# Designing a minibinder against RepB

The target was the bacterial plasmid replication protein RepB.

Target sequence: MRLKMLKELFSAGVLRGATVIPSGNDQSAWKLMVHKLSGESVAVTVAAKPEDKIYIRLNAALMDAHRLGFRDVAVQLPEEFEREDSQRTGPLR

Starting binder: GENFDFSMTLEIRGRNFVVKMAEKKGIYVVFEKIGDELRFFARYESKDADAWIRELVRKVKSQ

Every structure and every effect on binding described here came from computation, not experiment.

## Step 1: D48E

Under D48E, interaction with the target was predicted to be unaffected. Neither aspartate nor the longer glutamate made a lasting target contact from this binder loop position. The starting design remained the incumbent, the best design so far.

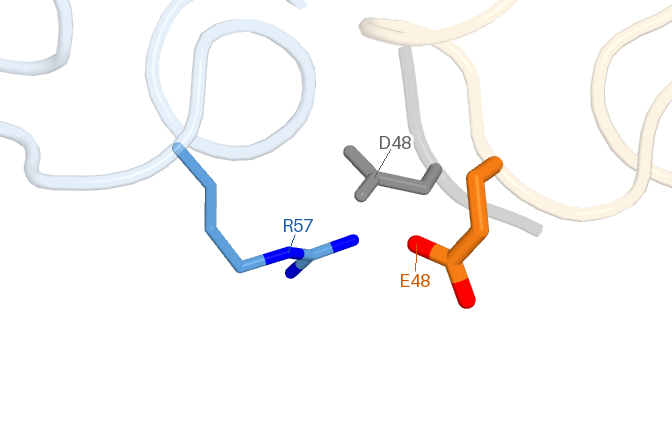
D48E near target Arg57, with the old side chain gray, the new one orange and the target blue. Here and below, any dashes link polar atoms that lie close in one sampled model; the discussion ignores those that don't recur across predictions.

## Step 2: D5S and S7T

D5S and S7T yielded a binder computed to be equivalent to the incumbent. In the binder's first strand, Ser5 only grazed target His66 and Arg71, as Asp5 had. Binder Thr7 traded serine's hydrogen bond to target Asp72 for packing, while keeping the backbone hydrogen bonds to target Arg71 and Val73. Neither change was kept.

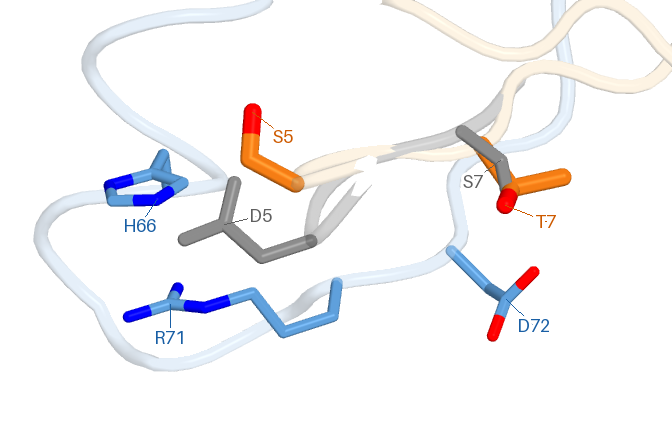
D5S and S7T beside target His66, Arg71 and Asp72.

## Step 3: A49N

Introduced into this binder, A49N was a predicted improvement for binding. Binder Ala49 had rested against Leu58 of a target helix, whereas Asn49 found no steady partner. Its loop neighbour Asp50, however, gained a hydrogen bond to the backbone of target Leu58. The benefit may therefore have been indirect, through a repositioned loop. This design became the incumbent.

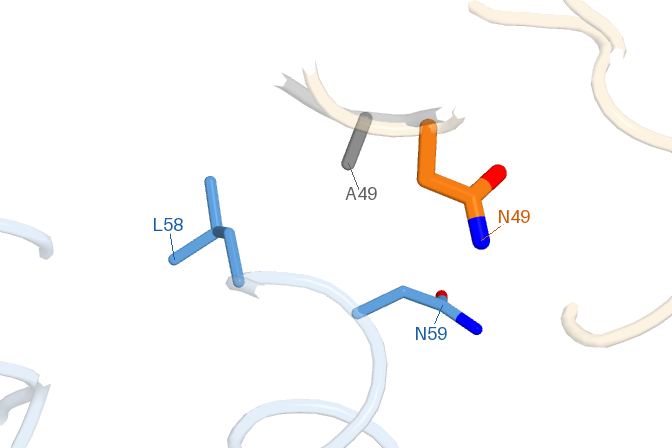
A49N with target Leu58 and Asn59.

## Step 4: Y28H

Predicted binding with Y28H held. Tyr28, in the binder's third strand, had only brushed target Asn59, and the smaller histidine made no persistent contact. Elsewhere, binder Asn49 gained a hydrogen bond to target Asn59 while binder Ile53 lost its packing against target Leu58, possibly an even trade. The incumbent stayed.

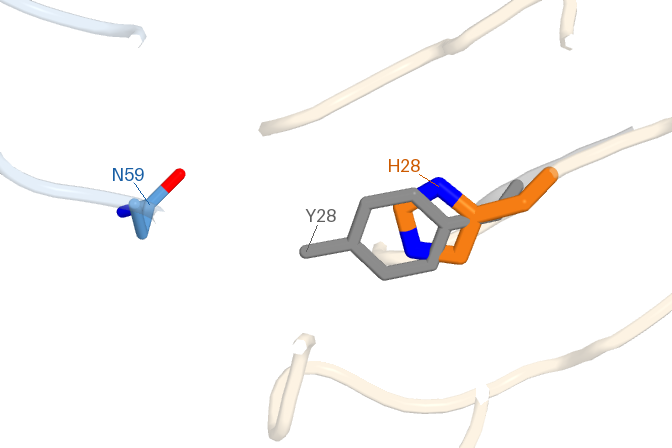
Y28H near target Asn59.

## Step 5: F4H and E23L

With F4H and E23L, interaction with the target was predicted to be favoured. Both sat in binder loops, and position 4 had no steady contact before or after. Glu23 had also lacked a partner, but Leu23 settled against Leu62, Met63 and His66 on the target helix. Covering this largely nonpolar patch with a hydrophobic side chain plausibly helped, although neither change was tested alone. Both were carried forward.

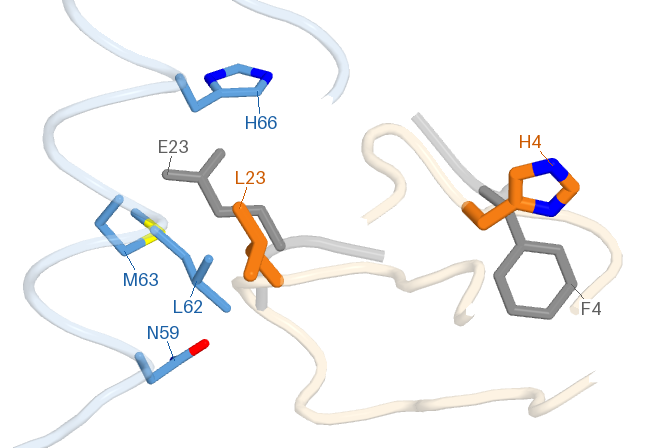
F4H and E23L with target Asn59, Leu62, Met63 and His66.

## Step 6: D50E

D50E yielded a binder predicted to be looser. Binder Asp50 had lain against target Arg57 and Leu58 and hydrogen-bonded to the Leu58 backbone. Glu50, one methylene longer, bonded instead to target Trp30 and packed against Trp30, Leu58 and Phe81. Since the charge was unchanged, reach probably mattered: the new contacts apparently did not replace those of aspartate. The incumbent kept Asp50.

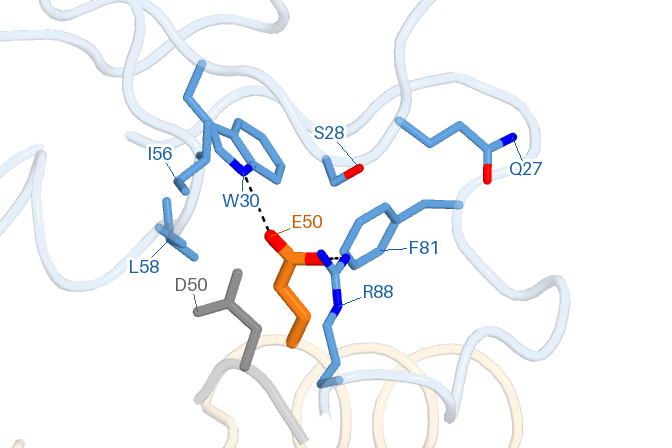
D50E among target residues including Trp30, Leu58 and Phe81.

## Step 7: M8I

M8I was a neutral change for modelled binding. In the binder's first strand, Met8 had contacted target Leu62 and Val75, and the branched isoleucine kept both and added Val73. Either hydrophobic shape seemed to suit this nonpolar surface, so the extra contact brought no evident gain. Met8 stayed.

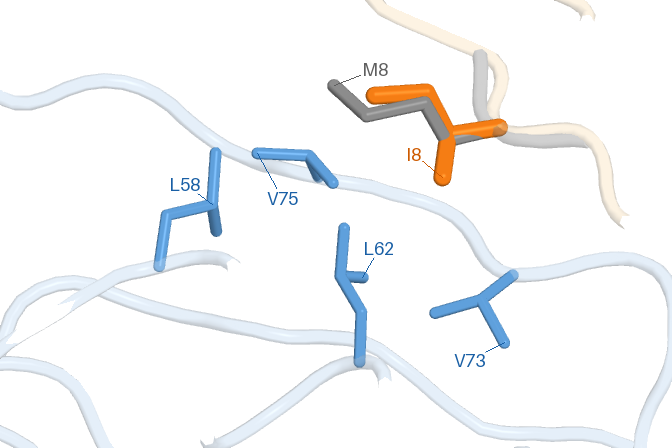
M8I with target Leu58, Leu62, Val73 and Val75.

## Step 8: F6E and K24F

Computed binding with F6E and K24F held. Binder Phe6 had spread across target Leu62, His66 and the stretch from Phe70 to Val73, while Glu6 engaged only His66, adding a hydrogen bond. In the binder loop, Phe24 kept lysine's contact with target Met63 and also reached His66. Gains may have offset the lost packing, but the pair could not establish this. Neither change was retained.

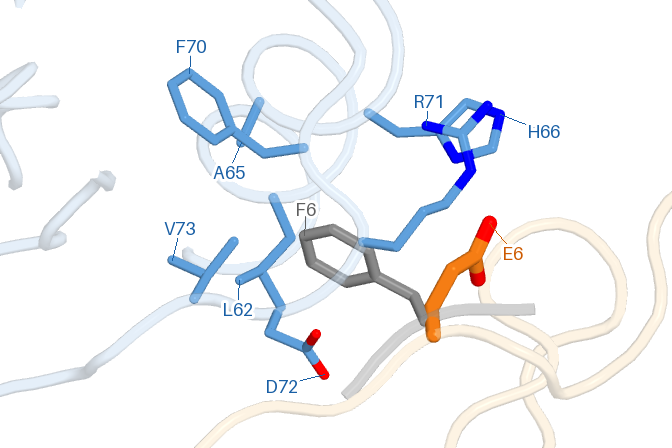
F6E with target residues including Leu62, His66, Phe70 and Val73.

## Step 9: L10R and R58Y

Under L10R and R58Y, interaction was predicted to be strongly disfavoured. Binder Leu10 had nestled against target Val75 and Leu77. Arg10 kept Leu77 and formed a salt bridge with target Glu82, but left Val75. Binder Thr9 also lost its backbone pairing with Val75, and binder Ile12 its contact with Leu77. In the binder helix, Tyr58 reached target Arg88, where Arg58 had lacked a partner. A charge on a hydrophobic patch may have loosened the strand pairing, though the changes were not separated. Both were discarded.

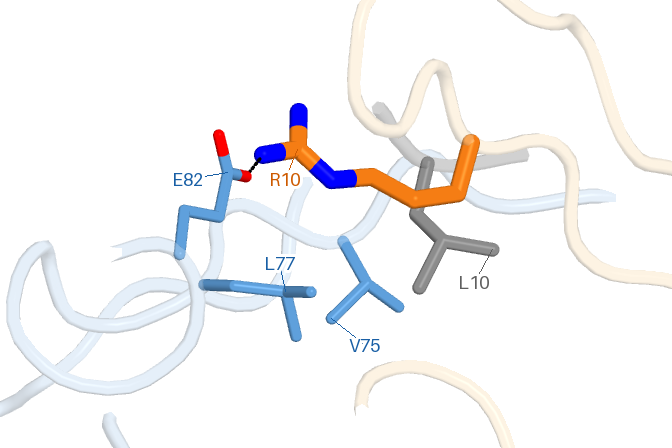
L10R with target Val75, Leu77 and Glu82.

## Step 10: L23E and V57I

L23E and V57I yielded a binder expected to be looser. Returning binder position 23 to glutamate gave up packing against target Leu62 and Met63 and left only a glancing touch on His66. In the binder helix, Ile57 contacted target Leu77 and Phe81, where valine had met Phe81 and Glu82. The result fitted a need for nonpolar packing at position 23, without excluding a cost from Ile57. The incumbent stood.

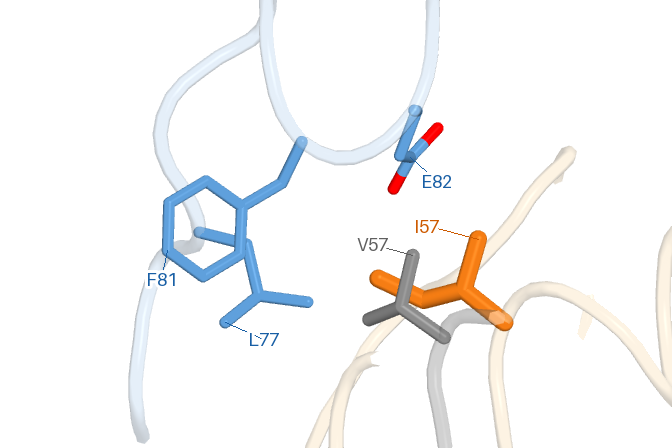
V57I beside target Leu77, Phe81 and Glu82.

## Step 11: S7T

Introduced alone, S7T was neutral for predicted binding. Serine and threonine at this binder position made the same backbone hydrogen bonds to target Arg71 and Val73. Strand pairing uses main-chain atoms, which probably explained the indifference to an added methyl group. Ser7 remained.

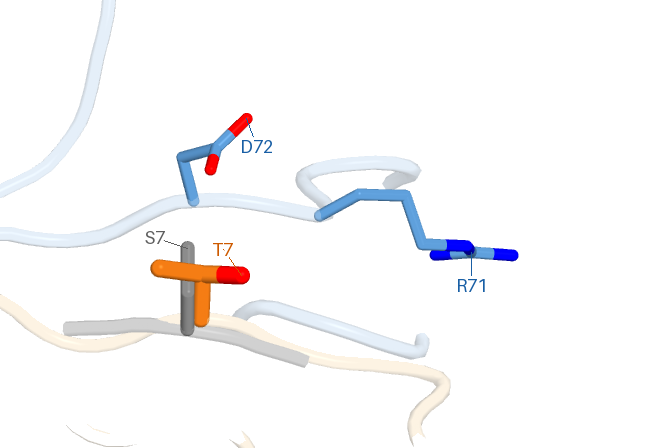
S7T beside target Arg71 and Asp72.

## Step 12: R54W

Modelled binding with R54W held. Arg54, in the binder helix, had leaned on target Phe81 and hydrogen-bonded to its backbone. Tryptophan lost that bond but covered target Gln27, Phe81, Glu82 and Arg83, while binder Lys61 stopped packing against Glu82. The broader aromatic contact apparently only balanced these losses, and the change was not kept.

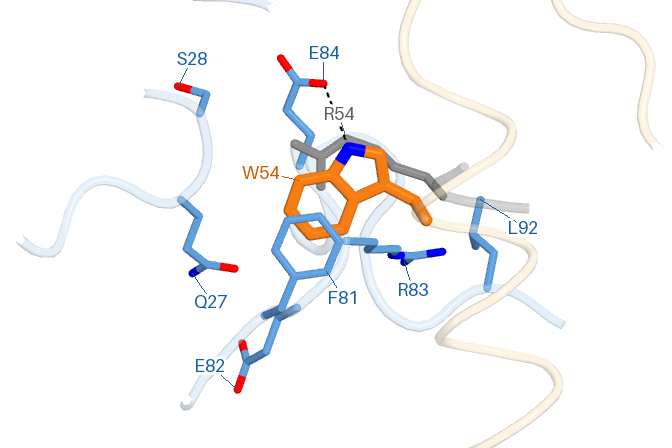
R54W among target residues including Gln27, Phe81, Glu82 and Arg83.

## Step 13: D5E and F6M

With D5E and F6M, interaction was computed to be favoured. Binder Glu5, like Asp5, merely skimmed target His66 and Arg71. Binder Met6 retained phenylalanine's contacts with target Leu62, His66, Arg71 and Val73, but not Phe70 or Asp72. Meanwhile, binder His4 gained packing against target Met63 and His66, and binder Ile12 eased off target Leu77. Flexible methionine may have let the adjoining loop settle onto the target helix, though the credit belonged to the pair. Both entered the incumbent.

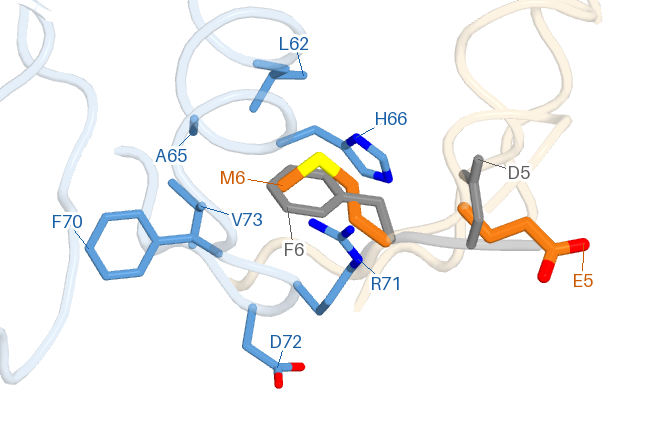
D5E and F6M with target residues including Leu62, His66, Arg71 and Val73.

## Step 14: S7T and R13E

S7T and R13E yielded a binder predicted to match the incumbent. Binder Thr7 again preserved the backbone pairing. In a binder loop, Arg13 had scarcely reached target Glu82, and Glu13 had no stable contact, so the charge reversal was probably too peripheral to matter. Neither change was adopted.

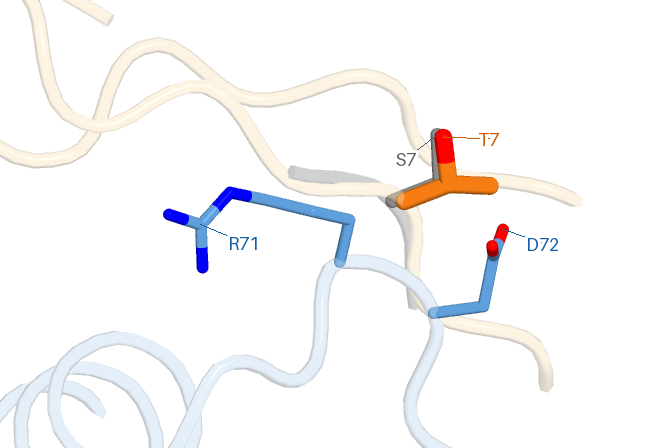
S7T with target Arg71 and Asp72.

## Step 15: L23Q and K61I

Together, L23Q and K61I were a predicted setback for binding. Binder Leu23 had packed against target Leu62 and Met63, but polar Gln23 only grazed Asn59 and Leu62. In the binder helix, Ile61 still touched target Glu82 but could not supply lysine's hydrogen bond to its backbone. Binder Asp50 also lost its hold on target Arg57 and Leu58. Any of these losses could have contributed, and the pair was dropped.

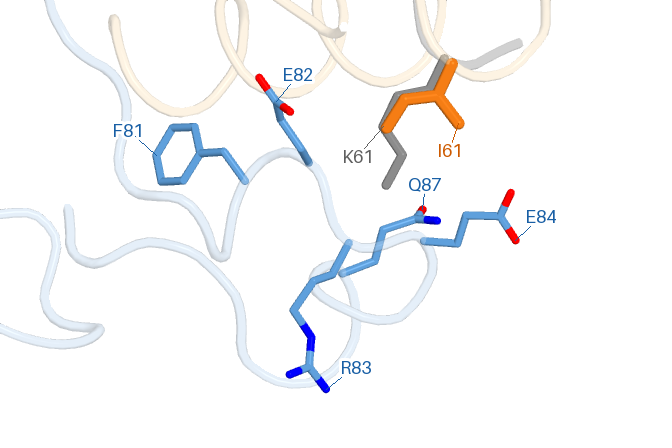
K61I near target residues including Phe81, Glu82 and Arg83.

## Step 16: I12H and D50S

Predicted binding with I12H and D50S worsened. In the binder's first strand, Ile12 had made only faint contacts, whereas His12 packed against target Phe81 and Glu82 and hydrogen-bonded to the latter. However, the short binder Ser50 lost aspartate's contacts with target Arg57 and Leu58. Binder Leu10 also left target Val75 and Leu77, and binder Ile53 left Leu58. These losses probably outweighed the gains, and the incumbent stayed.

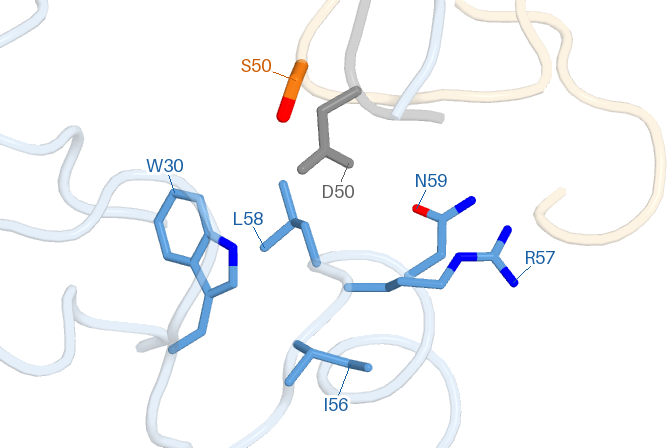
D50S with target Trp30, Ile56, Arg57, Leu58 and Asn59.

## Step 17: R13H and L23Y

Under R13H and L23Y, interaction was predicted to be disfavoured. Binder His13 packed against target Glu82, which arginine had only brushed. Binder Tyr23 contacted target Met63 and His66 but gave up leucine's contact with Leu62, and binder His4 lost Met63. The bulky ring may have fitted this patch less well than leucine, although its effect was not isolated. Neither change was kept.

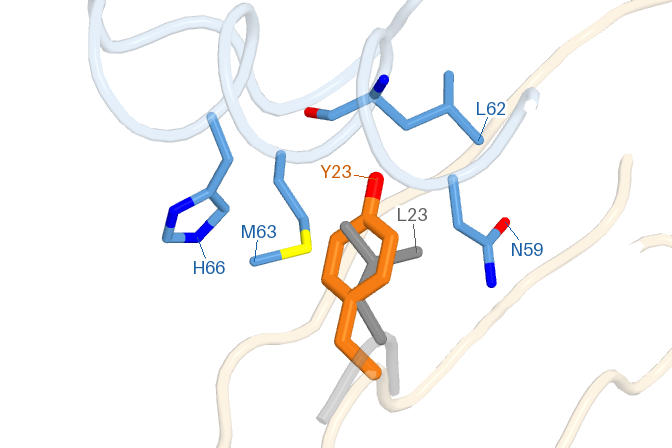
L23Y with target Asn59, Leu62, Met63 and His66.

## Step 18: L10Y and D48W

L10Y and D48W yielded a binder predicted to be far looser. Binder Tyr10 met target Val75 and Leu77 as leucine had, and binder Trp48, like aspartate, hardly touched target Arg57. Binder Arg54 lost a hydrogen bond to the target Gln27 backbone, while binder Ile12 regained Leu77. These modest shifts did not explain so large a drop. Both changes were discarded.

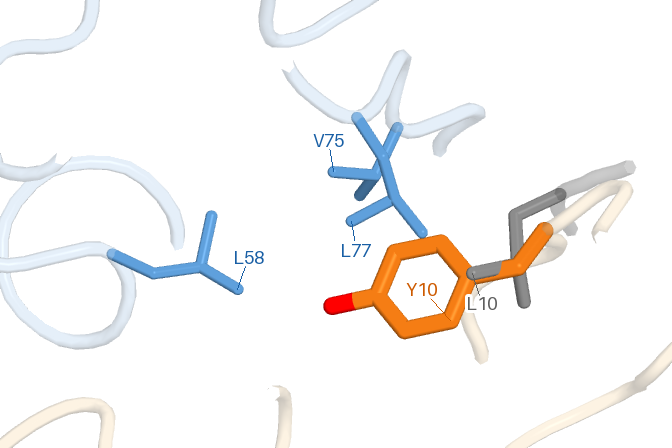
L10Y with target Leu58, Val75 and Leu77.

## Step 19: R13N and I53L

Introduced together, R13N and I53L were neutral for computed binding. Binder Asn13 lost arginine's faint contact with target Glu82. In the binder helix, Leu53 kept isoleucine's packing against target Leu77 and Phe81 but exchanged Leu58 for Trp30, while binder Met8 picked up Leu58. This hydrophobic cluster seemed able to rearrange around either isomer. The incumbent was retained.

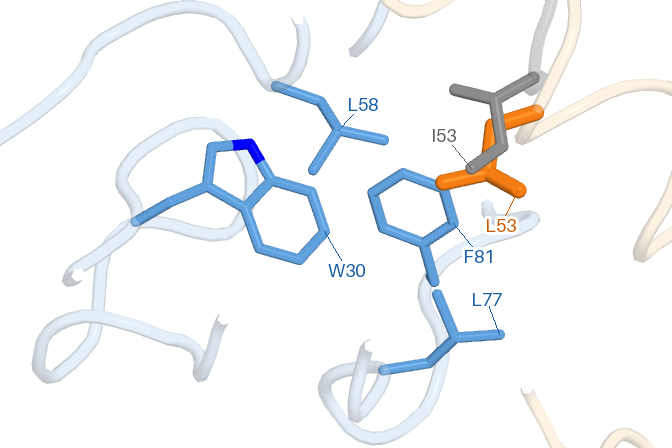
I53L with target Trp30, Leu58, Leu77 and Phe81.

## The final design

The best design arose at step 13 and carried F4H, D5E, F6M, E23L and A49N. Its predicted binding was far better than that of the start, and its interface was modelled with confidence.

Final binder: GENHEMSMTLEIRGRNFVVKMALKKGIYVVFEKIGDELRFFARYESKDNDAWIRELVRKVKSQ

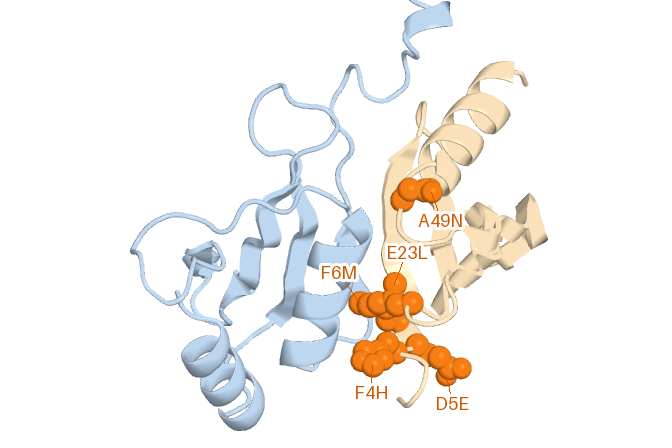
The whole final complex, with the target pale blue, the binder pale orange and side chains that differ from the start as orange spheres.

## What RepB wants from a binder

The predictions favoured a binder strand paired, through the backbone at positions 7 and 9, with target Arg71, Val73 and Val75. Serine or threonine served at binder position 7, and methionine or isoleucine at 8. Leucine was preferred at 10, against target Val75 and Leu77: both pairs that replaced it, with arginine or tyrosine, fared far worse.

Over target Leu62, Met63 and His66, the favoured binder combined His4, Met6 and Leu23. Every pair that replaced Leu23, whether with a charged, polar or aromatic residue, lost ground. At binder position 50, aspartate bonded to the target Leu58 backbone was preferred to glutamate, and probably to serine.

The binder helix accepted isoleucine or leucine at 53, against target Leu77 and Phe81, and arginine or tryptophan at 54. Its Val57 and Lys61 met target Glu82, and pairs replacing either did worse. Changes at binder positions 13 and 48 showed no benefit. Overall, the predictions favoured keeping the strand pairing and aliphatic packing intact, and avoiding new peripheral contacts gained at the expense of binder Leu10, Leu23 or Asp50.